The target is a bacterial DUF1214 domain-containing protein.

Target sequence: MFENRPTETQYFYTDNDASGTQMSGGESYEITFAPGQEPPVDGFWSLTLYNDKHLFHANELKRYSLGTKNKDLKRNPDGSLTLYAGAKSPGSDKEANWLPAPDGTFSLYIRAYWGKEPILDGSWQPPSIKRRA

Starting antibody Fv, with VH and VL each numbered sequentially: VH: EVQLQESGPSLVKPSQTLSLTCSVTGDLKPYNQWSWIRKFPGNKLEYMGYILSNGGQVYHPSLKSRISITRDTSKNQYYLQLNSVTTEDTATYYCASREGDVWGAGTTVTVSS VL: DIVLTQSPATLSVTPGDSVSLSCRASQSVEDELHWYQQKSHESPRLLIKYANKRMSGIPSRFSGSGSGTDFTLSINSVETEDFGMYFCQQSIGLIPTFGGGTKLEIK

Predicted complex (target, then binder):
């Protein structure tokens, strides 16, 4: 039996959406964790956005990540959690779940603090990033 | 317990490629993400980059044009290549776990004619 | 890059003294600030993760505090084995950065 290590942090990184196209803030994106499929951690997790210089994107919300520490996140009726990335707001009803992006290219980065065994053995993987039409 | 050991040349000429190997032994779980860090004369530490569990690499922007971090998971080896070195690349090079709780002993590389 | 400024650069003390080492970040790193010790001819040793979480095997005389931009490593009753370099490191950026270090030396 493998033992969880509470000091272990696992990282997941992508430049691309589900179609393999590099993400750009001129488009709008959804990151949906199915019910019960938020990153399985003993600690906390975050989704962080970086600009093309690997720095935070300054924005009026002063929001650089969304995750466990964001108590205002809204979950869908089925228990799933959808986060939004893009330069334009997805609407006021979704603003709590919005991670503002620059107009140009950006990357998304999941940190899983003290990951449980599914993160460590790879049976849990981040969801695909869906571009909104 | 997991152990890391760096190996490679101690002397490299300017304009050449520096190639180092990090050999990982012992109980690797849950370690699957590894970093290269160097310490310059004068005690300045620089985080050069790292490789993630899925093979993705993240590099320091100032090094991105000349650095490569790769792996051979069948050998539990992780590699640093740094192209076009200058005397300013003289440093002690470490491999470490991404979390920083395990470090190799370090290897000193001098770049000189 | 997120710049970490450590002060003082050198701290000369007698064993038994209690000391505080400062690390200031150029922008908030939340609690993603870690402390390392490096003695001569040794690899860095992780002391404190996430501002205040002491690693297993690290003596209780070491403690960390702070959040955001201002962080402190405290050593209560310095012992002779504690002399060496101390570095802070942030991990909130995509690439971690280190502070310039504080040398703790015998007076």
């Amino acid at each position: 039996m493998f033992e969880n290590r509470p000091t272990e942090t696992q990282y997941f990184y992508t430049d691309n959406d589900a179609s393999g196209t590099q993400m750009s803030g001129g488009e709008s994106y959804e990151i949906t964790f199915a019910p019960g499929q938020e990153p399985p951690v003993d600690g906390f997790w975050s989704l962080t956005l970086y600009n093309d210089k690997h720095l935070f994107h300054a924005n009026e919300l002063k929001r650089y990540s969304l995750g466990t520490k964001n108590k205002d996140l809204k979950r869908n009726p089925d228990g799933s959690l959808t986060l939004y990335a893009g330069a334009k707001s997805p609407g006021s009803d979704k603003e709590a779940n919005w991670l503002p992006a620059p107009d140009g290219t950006f990357s998304l980065y999941i940190r899983a603090y003290w990951g449980k065994e599914p993160i460590l053995d790879g049976s849990w993987q981040p969801p695909s990033i869906k571009r909104r039409a | 317990e997991v152990q890391l050991q760096e190996s490679g040349p101690s002397l490299v000429k300017p304009s050449q490629t520096l190639s180092l190997t990090c050999s990982v032994t012992g109980d690797l779980k849950p370690y699957n993400q590894w970093s290269w860090i160097r310490k310059f004369p004068g005690n300045k530490l620089e985080y050069m980059g790292y490789i993630l569990s899925n093979g993705g690499q993240v590099y320091h922007p100032s090094l991105k044009s000349r650095i490569s971090i790769t792996r051979d998971t069948s050998k539990n080896q992780y590699y640093l290549q740094l192209n076009s070195v200058t005397t300013e690349d003289t440093a002690t090079y470490y491999c470490a776990s991404r979390e920083g709780d395990v470090w190799g002993a370090g290897t000193t590389v001098t770049v000189s004619s | 890059d997120i710049v970490l400024t450590q002060s003082p650069a050198t701290l000369s003390v007698t064993p038994g003294d209690s000391v505080s080492l400062s690390c200031r970040a150029s922008q908030s790193v939340e609690d993603e600030l870690h402390w390392y010790q490096q003695k001569s001819h040794e690899s860095p040793r992780l002391l404190i993760k996430y501002a205040n979480k002491r690693m297993s095997g690290i003596p209780s005389r070491f403690s960390g505090s702070g959040s955001g931009t201002d962080f402190t490593l405290s050593i209560n009753s310095v012992e002779t084995e504690d002399f060496g370099m101390y570095f802070c490191q942030q991990s909130i950026g995509l690439i971690p950065t280190f502070g310039g270090g504080t040398k703790l030396e015998i007076k």

Every structure and binding outcome here is a computed prediction, not a measurement.

## Trial 1: VL Ser91

True or false: VL S91T would cost the binder some predicted binding. False; it is roughly retained. In CDR-L3, Ser91 only grazes target Arg111, whereas threonine hydrogen-bonds to it through its own backbone. VH Tyr31 also meets target Pro6, but these additions bring no clear benefit, and the starting sequence remains the working design.

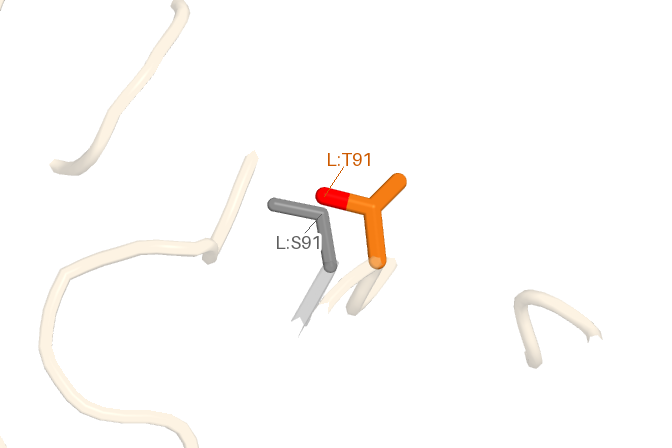
VL S91T, with the old side chain gray and the new one orange; target residues, blue in close-ups, are too distant to appear here. Throughout, dashed lines are the polar contacts of just the one model drawn; only those that persist from model to model count as bonds in the text.

## Trial 2: VL Glu32

What does VL E32S do to predicted affinity? It leaves it about the same. Glu32 in CDR-L1 brushes target Arg111, while serine has no stable partner; elsewhere, VL Tyr50 gains contact with target Phe44. The negative charge seems to contribute little at this stage. The swap is not kept.

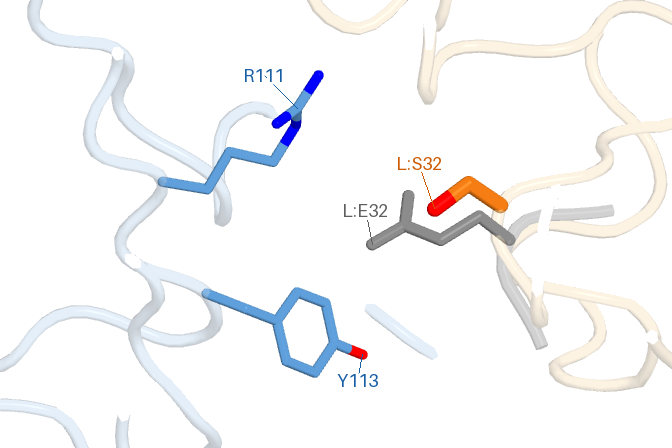
VL E32S beside target Arg111 and Tyr113.

## Trial 3: VH Leu52 and VL Leu94

What happens to binding with VH L52S/VL L94I? It is predicted to weaken. Beforehand, VH Leu52 rests on target Tyr11, and VL Leu94 nestles among target Tyr13, Tyr50, His54 and Tyr109. The variant cannot be placed reliably on the target, so its contacts are unknown. Disrupted hydrophobic packing is plausible, but neither swap can be blamed alone. Both leucines stay.

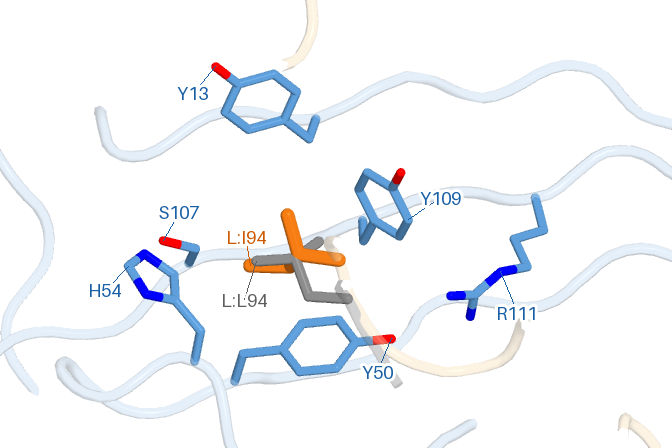
VL L94I among target Tyr13, Tyr50, His54 and Tyr109.

## Trial 4: VH Gln33

Is the VH Q33S variant a stronger binder than the working design? No, it is predicted to be weaker. Gln33 in CDR-H1 hydrogen-bonds to the backbone of target Thr9 and Tyr11, and both bonds to and lies against target Gln10. Serine may be too short to do the same, though the variant yields no trustworthy structure to confirm this. Glutamine stays.

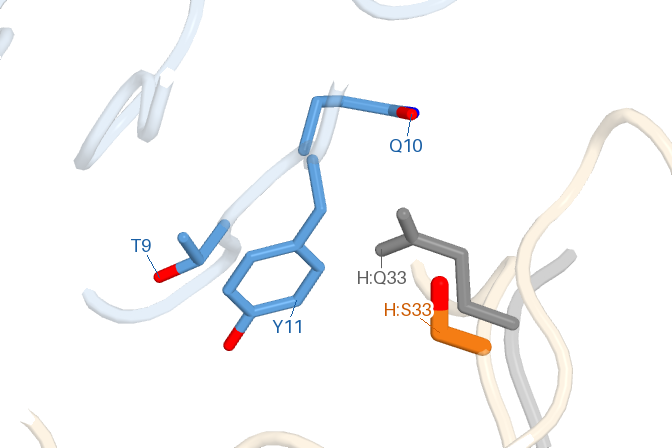
VH Q33S with target Thr9, Gln10 and Tyr11.

## Trial 5: VH Asp101

Does the VH D101Y variant bind more tightly than the working design? Yes, it is modelled as binding more tightly. Asp101 in CDR-H3 has no lasting target contact, but tyrosine lies against target Glu8. VH Tyr31 joins it there, although VH Gln33 loses its hydrogen bond to target Gln10. A neutral ring probably suits this acidic neighbor by adding surface and removing a negative charge. The swap enters the working design.

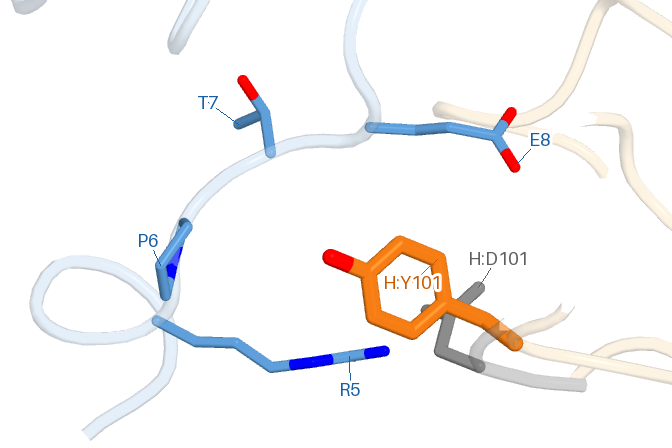
VH D101Y near target Arg5, Pro6, Thr7 and Glu8.

## Trial 6: VH Gly56

Is the VH G56S variant predicted to be the better binder? Yes, it is predicted better. Gly56 in CDR-H2 makes no consistent contact, while serine lightly touches target Tyr13. VH Gln33 gains a hydrogen bond to target Glu8, and VH Glu99 stops packing against target Thr9. These small changes do not clearly explain the gain. Serine is carried forward.

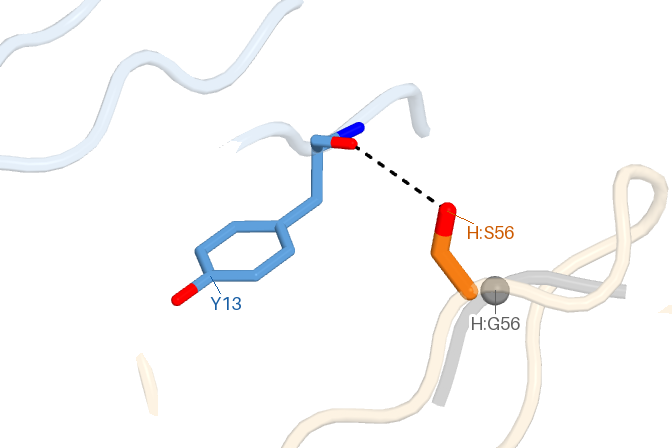
VH G56S next to target Tyr13.

## Trial 7: VH Tyr101

True or false: VH Y101D would cost the binder some predicted binding. True, it would. Tyrosine now only skims target Glu8, but restoring aspartate puts like charges close together. Repulsion is the likely penalty, consistent with trial 5, even though VH Glu99 regains its packing with target Thr9. The working design keeps tyrosine.

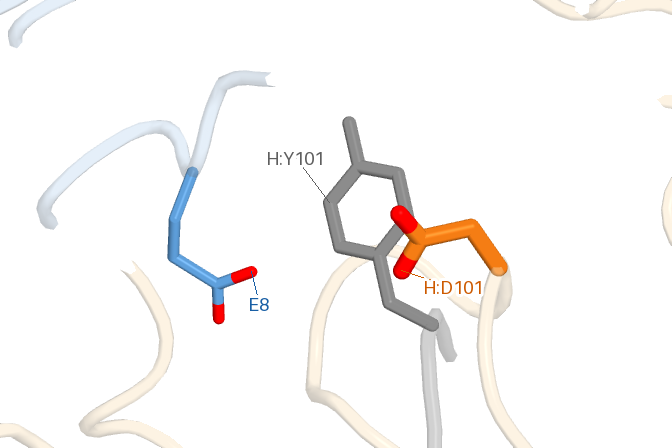
VH Y101D next to target Glu8.

## Trial 8: VH Ser56

What does VH S56W do to predicted affinity? It reduces it sharply. Tryptophan presses against target Tyr13, which serine only grazes, but VH Val58 loses its own contact with that ring. Hydrogen bonds from VH Asn32 to target Gln10 and from VH Gln33 to target Glu8 also vanish. The bulky indole apparently makes its contact at the expense of others, so serine stays.

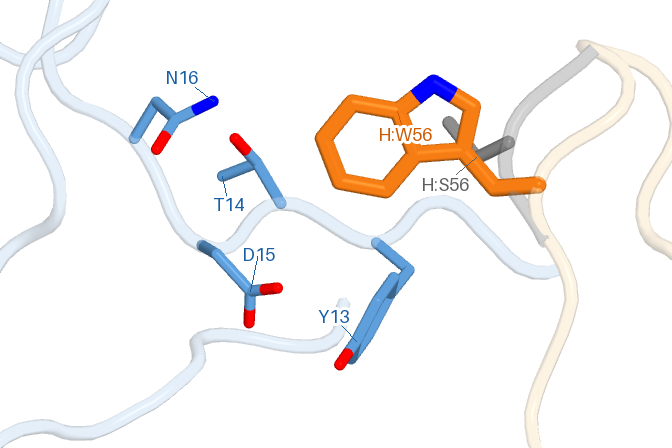
VH S56W with target Tyr13, Thr14, Asp15 and Asn16.

## Trial 9: VH Tyr50

What happens to binding with VH Y50S? It is expected to get weaker. Tyr50 in CDR-H2 hydrogen-bonds to target Tyr109, whereas serine, presumably too short, holds no contact. New interactions appear, including a hydrogen bond from VH Ser97 to target Glu8, but VH Gln33 loses its bonds to target Glu8 and the Thr9 backbone. The swap is dropped.

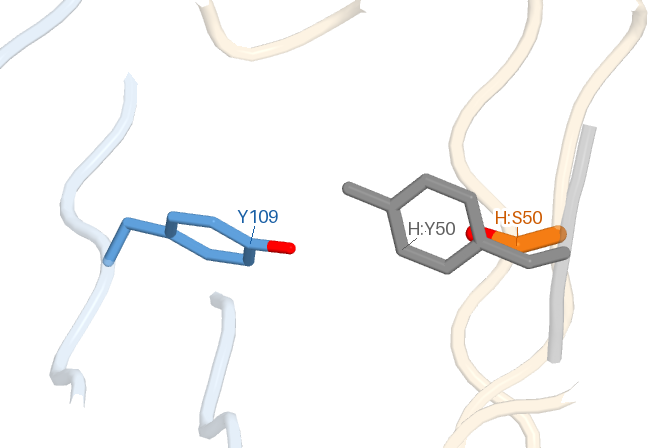
VH Y50S beside target Tyr109.

## Trial 10: VH Gln57 and VL Gly93

Is the VH Q57K/VL G93L variant a stronger binder than the working design? Yes, it is computed to be stronger. VH residue 57 just brushes target Tyr13 as either glutamine or lysine. In CDR-L3, glycine skims target Tyr50 and Arg111, while leucine settles against target Leu55 and Phe56. This hydrophobic match could explain the gain, but neither swap is tested alone. Both join the working design.

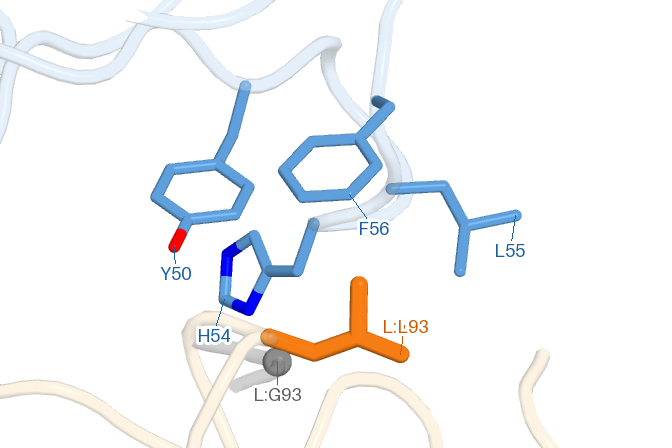
VL G93L with target Tyr50, His54, Leu55 and Phe56.

## Trial 11: VH Lys29

Does the VH K29I variant bind more tightly than the working design? No, it is predicted to bind less tightly. Neither residue at this CDR-H1 position keeps contact with the target, yet the binder shifts. It picks up contacts with target Thr9, Tyr11 and Lys53, while VH Asn32 and Gln33 lose their respective hydrogen bonds to target Gln10 and the Tyr11 backbone. The effect seems indirect, perhaps through loop shape. Lysine stays.

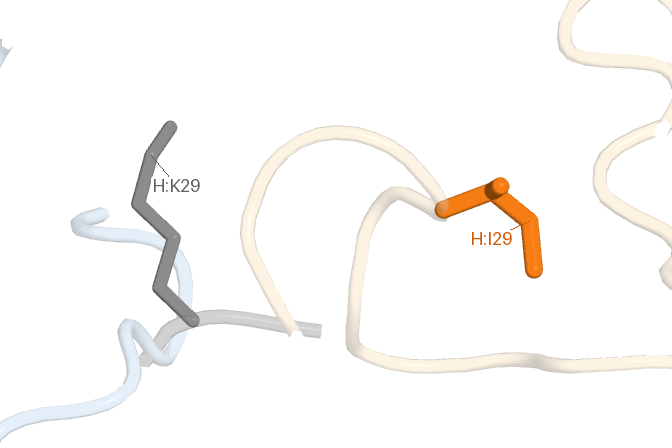
VH K29I, with the old binder overlaid on the new pose and no target residue near enough to draw.

## Trial 12: VH Leu52

Is the VH L52N variant predicted to be the better binder? No, it is predicted worse. Leucine in CDR-H2 lies against target Tyr11 and Phe12, while asparagine scarcely reaches Tyr11. The binder shifts, and despite some new contacts, VH Tyr50 loses its hydrogen bond to target Tyr109. A polar amide probably suits this aromatic patch poorly. Leucine is retained.

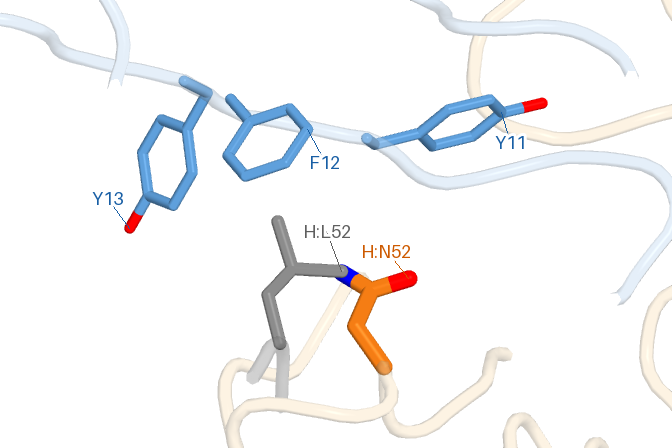
VH L52N with target Tyr11, Phe12 and Tyr13.

## Trial 13: VH Arg98 and VL Asp31

True or false: VH R98L/VL D31S would cost the binder some predicted binding. False; it is about unchanged. In CDR-H3, leucine preserves arginine's packing against target Tyr11, loses the hydrogen bond to target Tyr109, and bonds through its backbone to target Glu8. New bonds from VH Ser97 and Glu99 may compensate for losses. VL residue 31 has no stable contact before or after. Neither swap is kept.

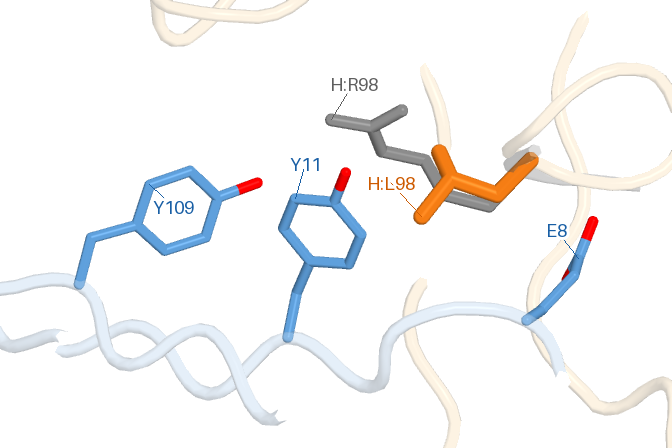
VH R98L with target Glu8, Tyr11 and Tyr109.

## Trial 14: VH Gln33

What does VH Q33F do to predicted affinity? It reduces it greatly. Phenylalanine rests against target Tyr11, but its ring cannot replace glutamine's hydrogen bonds to the target backbone. VH Arg98 also ends up near the like-charged target Arg111. Together with trial 4, this suggests that the position needs both reach and polarity. Glutamine stays.

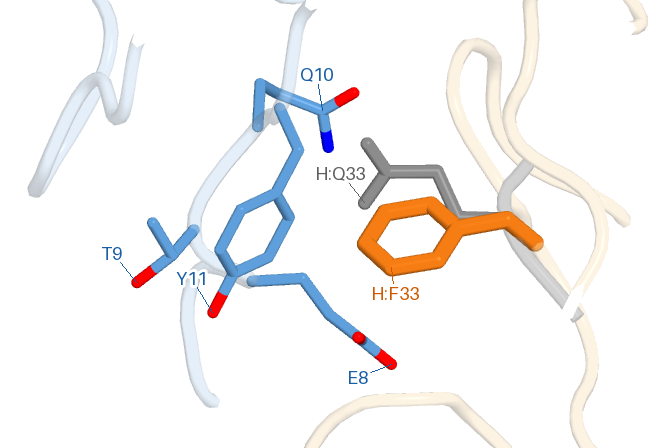
VH Q33F with target Glu8, Thr9, Gln10 and Tyr11.

## What the predictions favor

The best design carries VH G56S/Q57K/D101Y and VL G93L. It is predicted to bind far better than the start, with a confidently modelled interface.

Final sequence: VH: EVQLQESGPSLVKPSQTLSLTCSVTGDLKPYNQWSWIRKFPGNKLEYMGYILSNGSKVYHPSLKSRISITRDTSKNQYYLQLNSVTTEDTATYYCASREGYVWGAGTTVTVSS VL: DIVLTQSPATLSVTPGDSVSLSCRASQSVEDELHWYQQKSHESPRLLIKYANKRMSGIPSRFSGSGSGTDFTLSINSVETEDFGMYFCQQSILLIPTFGGGTKLEIK

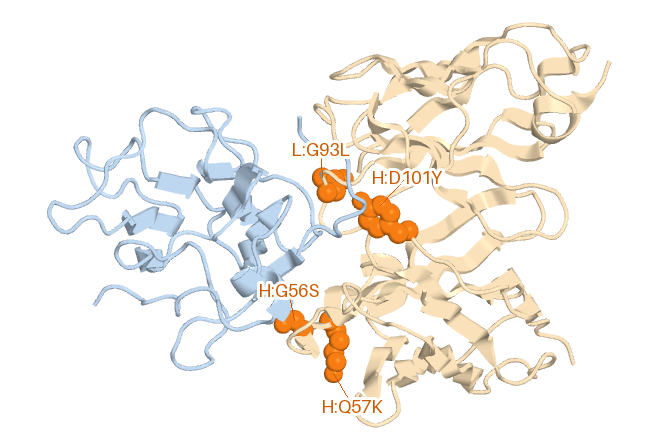
The whole final complex, with the target pale blue, the binder pale orange and the changed side chains as orange spheres.

Along target residues 9 to 13, the predictions favor glutamine at VH 33 for backbone hydrogen bonds, leucine at VH 52 against the aromatic rings, and a small serine at VH 56, which bonds to the target Tyr13 backbone in the final model. They favor tyrosine at VH 50 to reach target Tyr109, and at VH 101 to cover target Pro6 and Glu8.

In CDR-L3, the favored design sets hydrophobic Ile92, Leu93 and Leu94 against a patch that includes target Tyr50, His54, Leu55 and Phe56, although their separate contributions are untested.

The predictions disfavor a negative charge beside target Glu8, a bulky ring at VH 33 or 56, serine at VH 33 or 50, and a polar side chain at VH 52. They also favor keeping VH Lys29 over isoleucine, even though neither holds a contact with the target.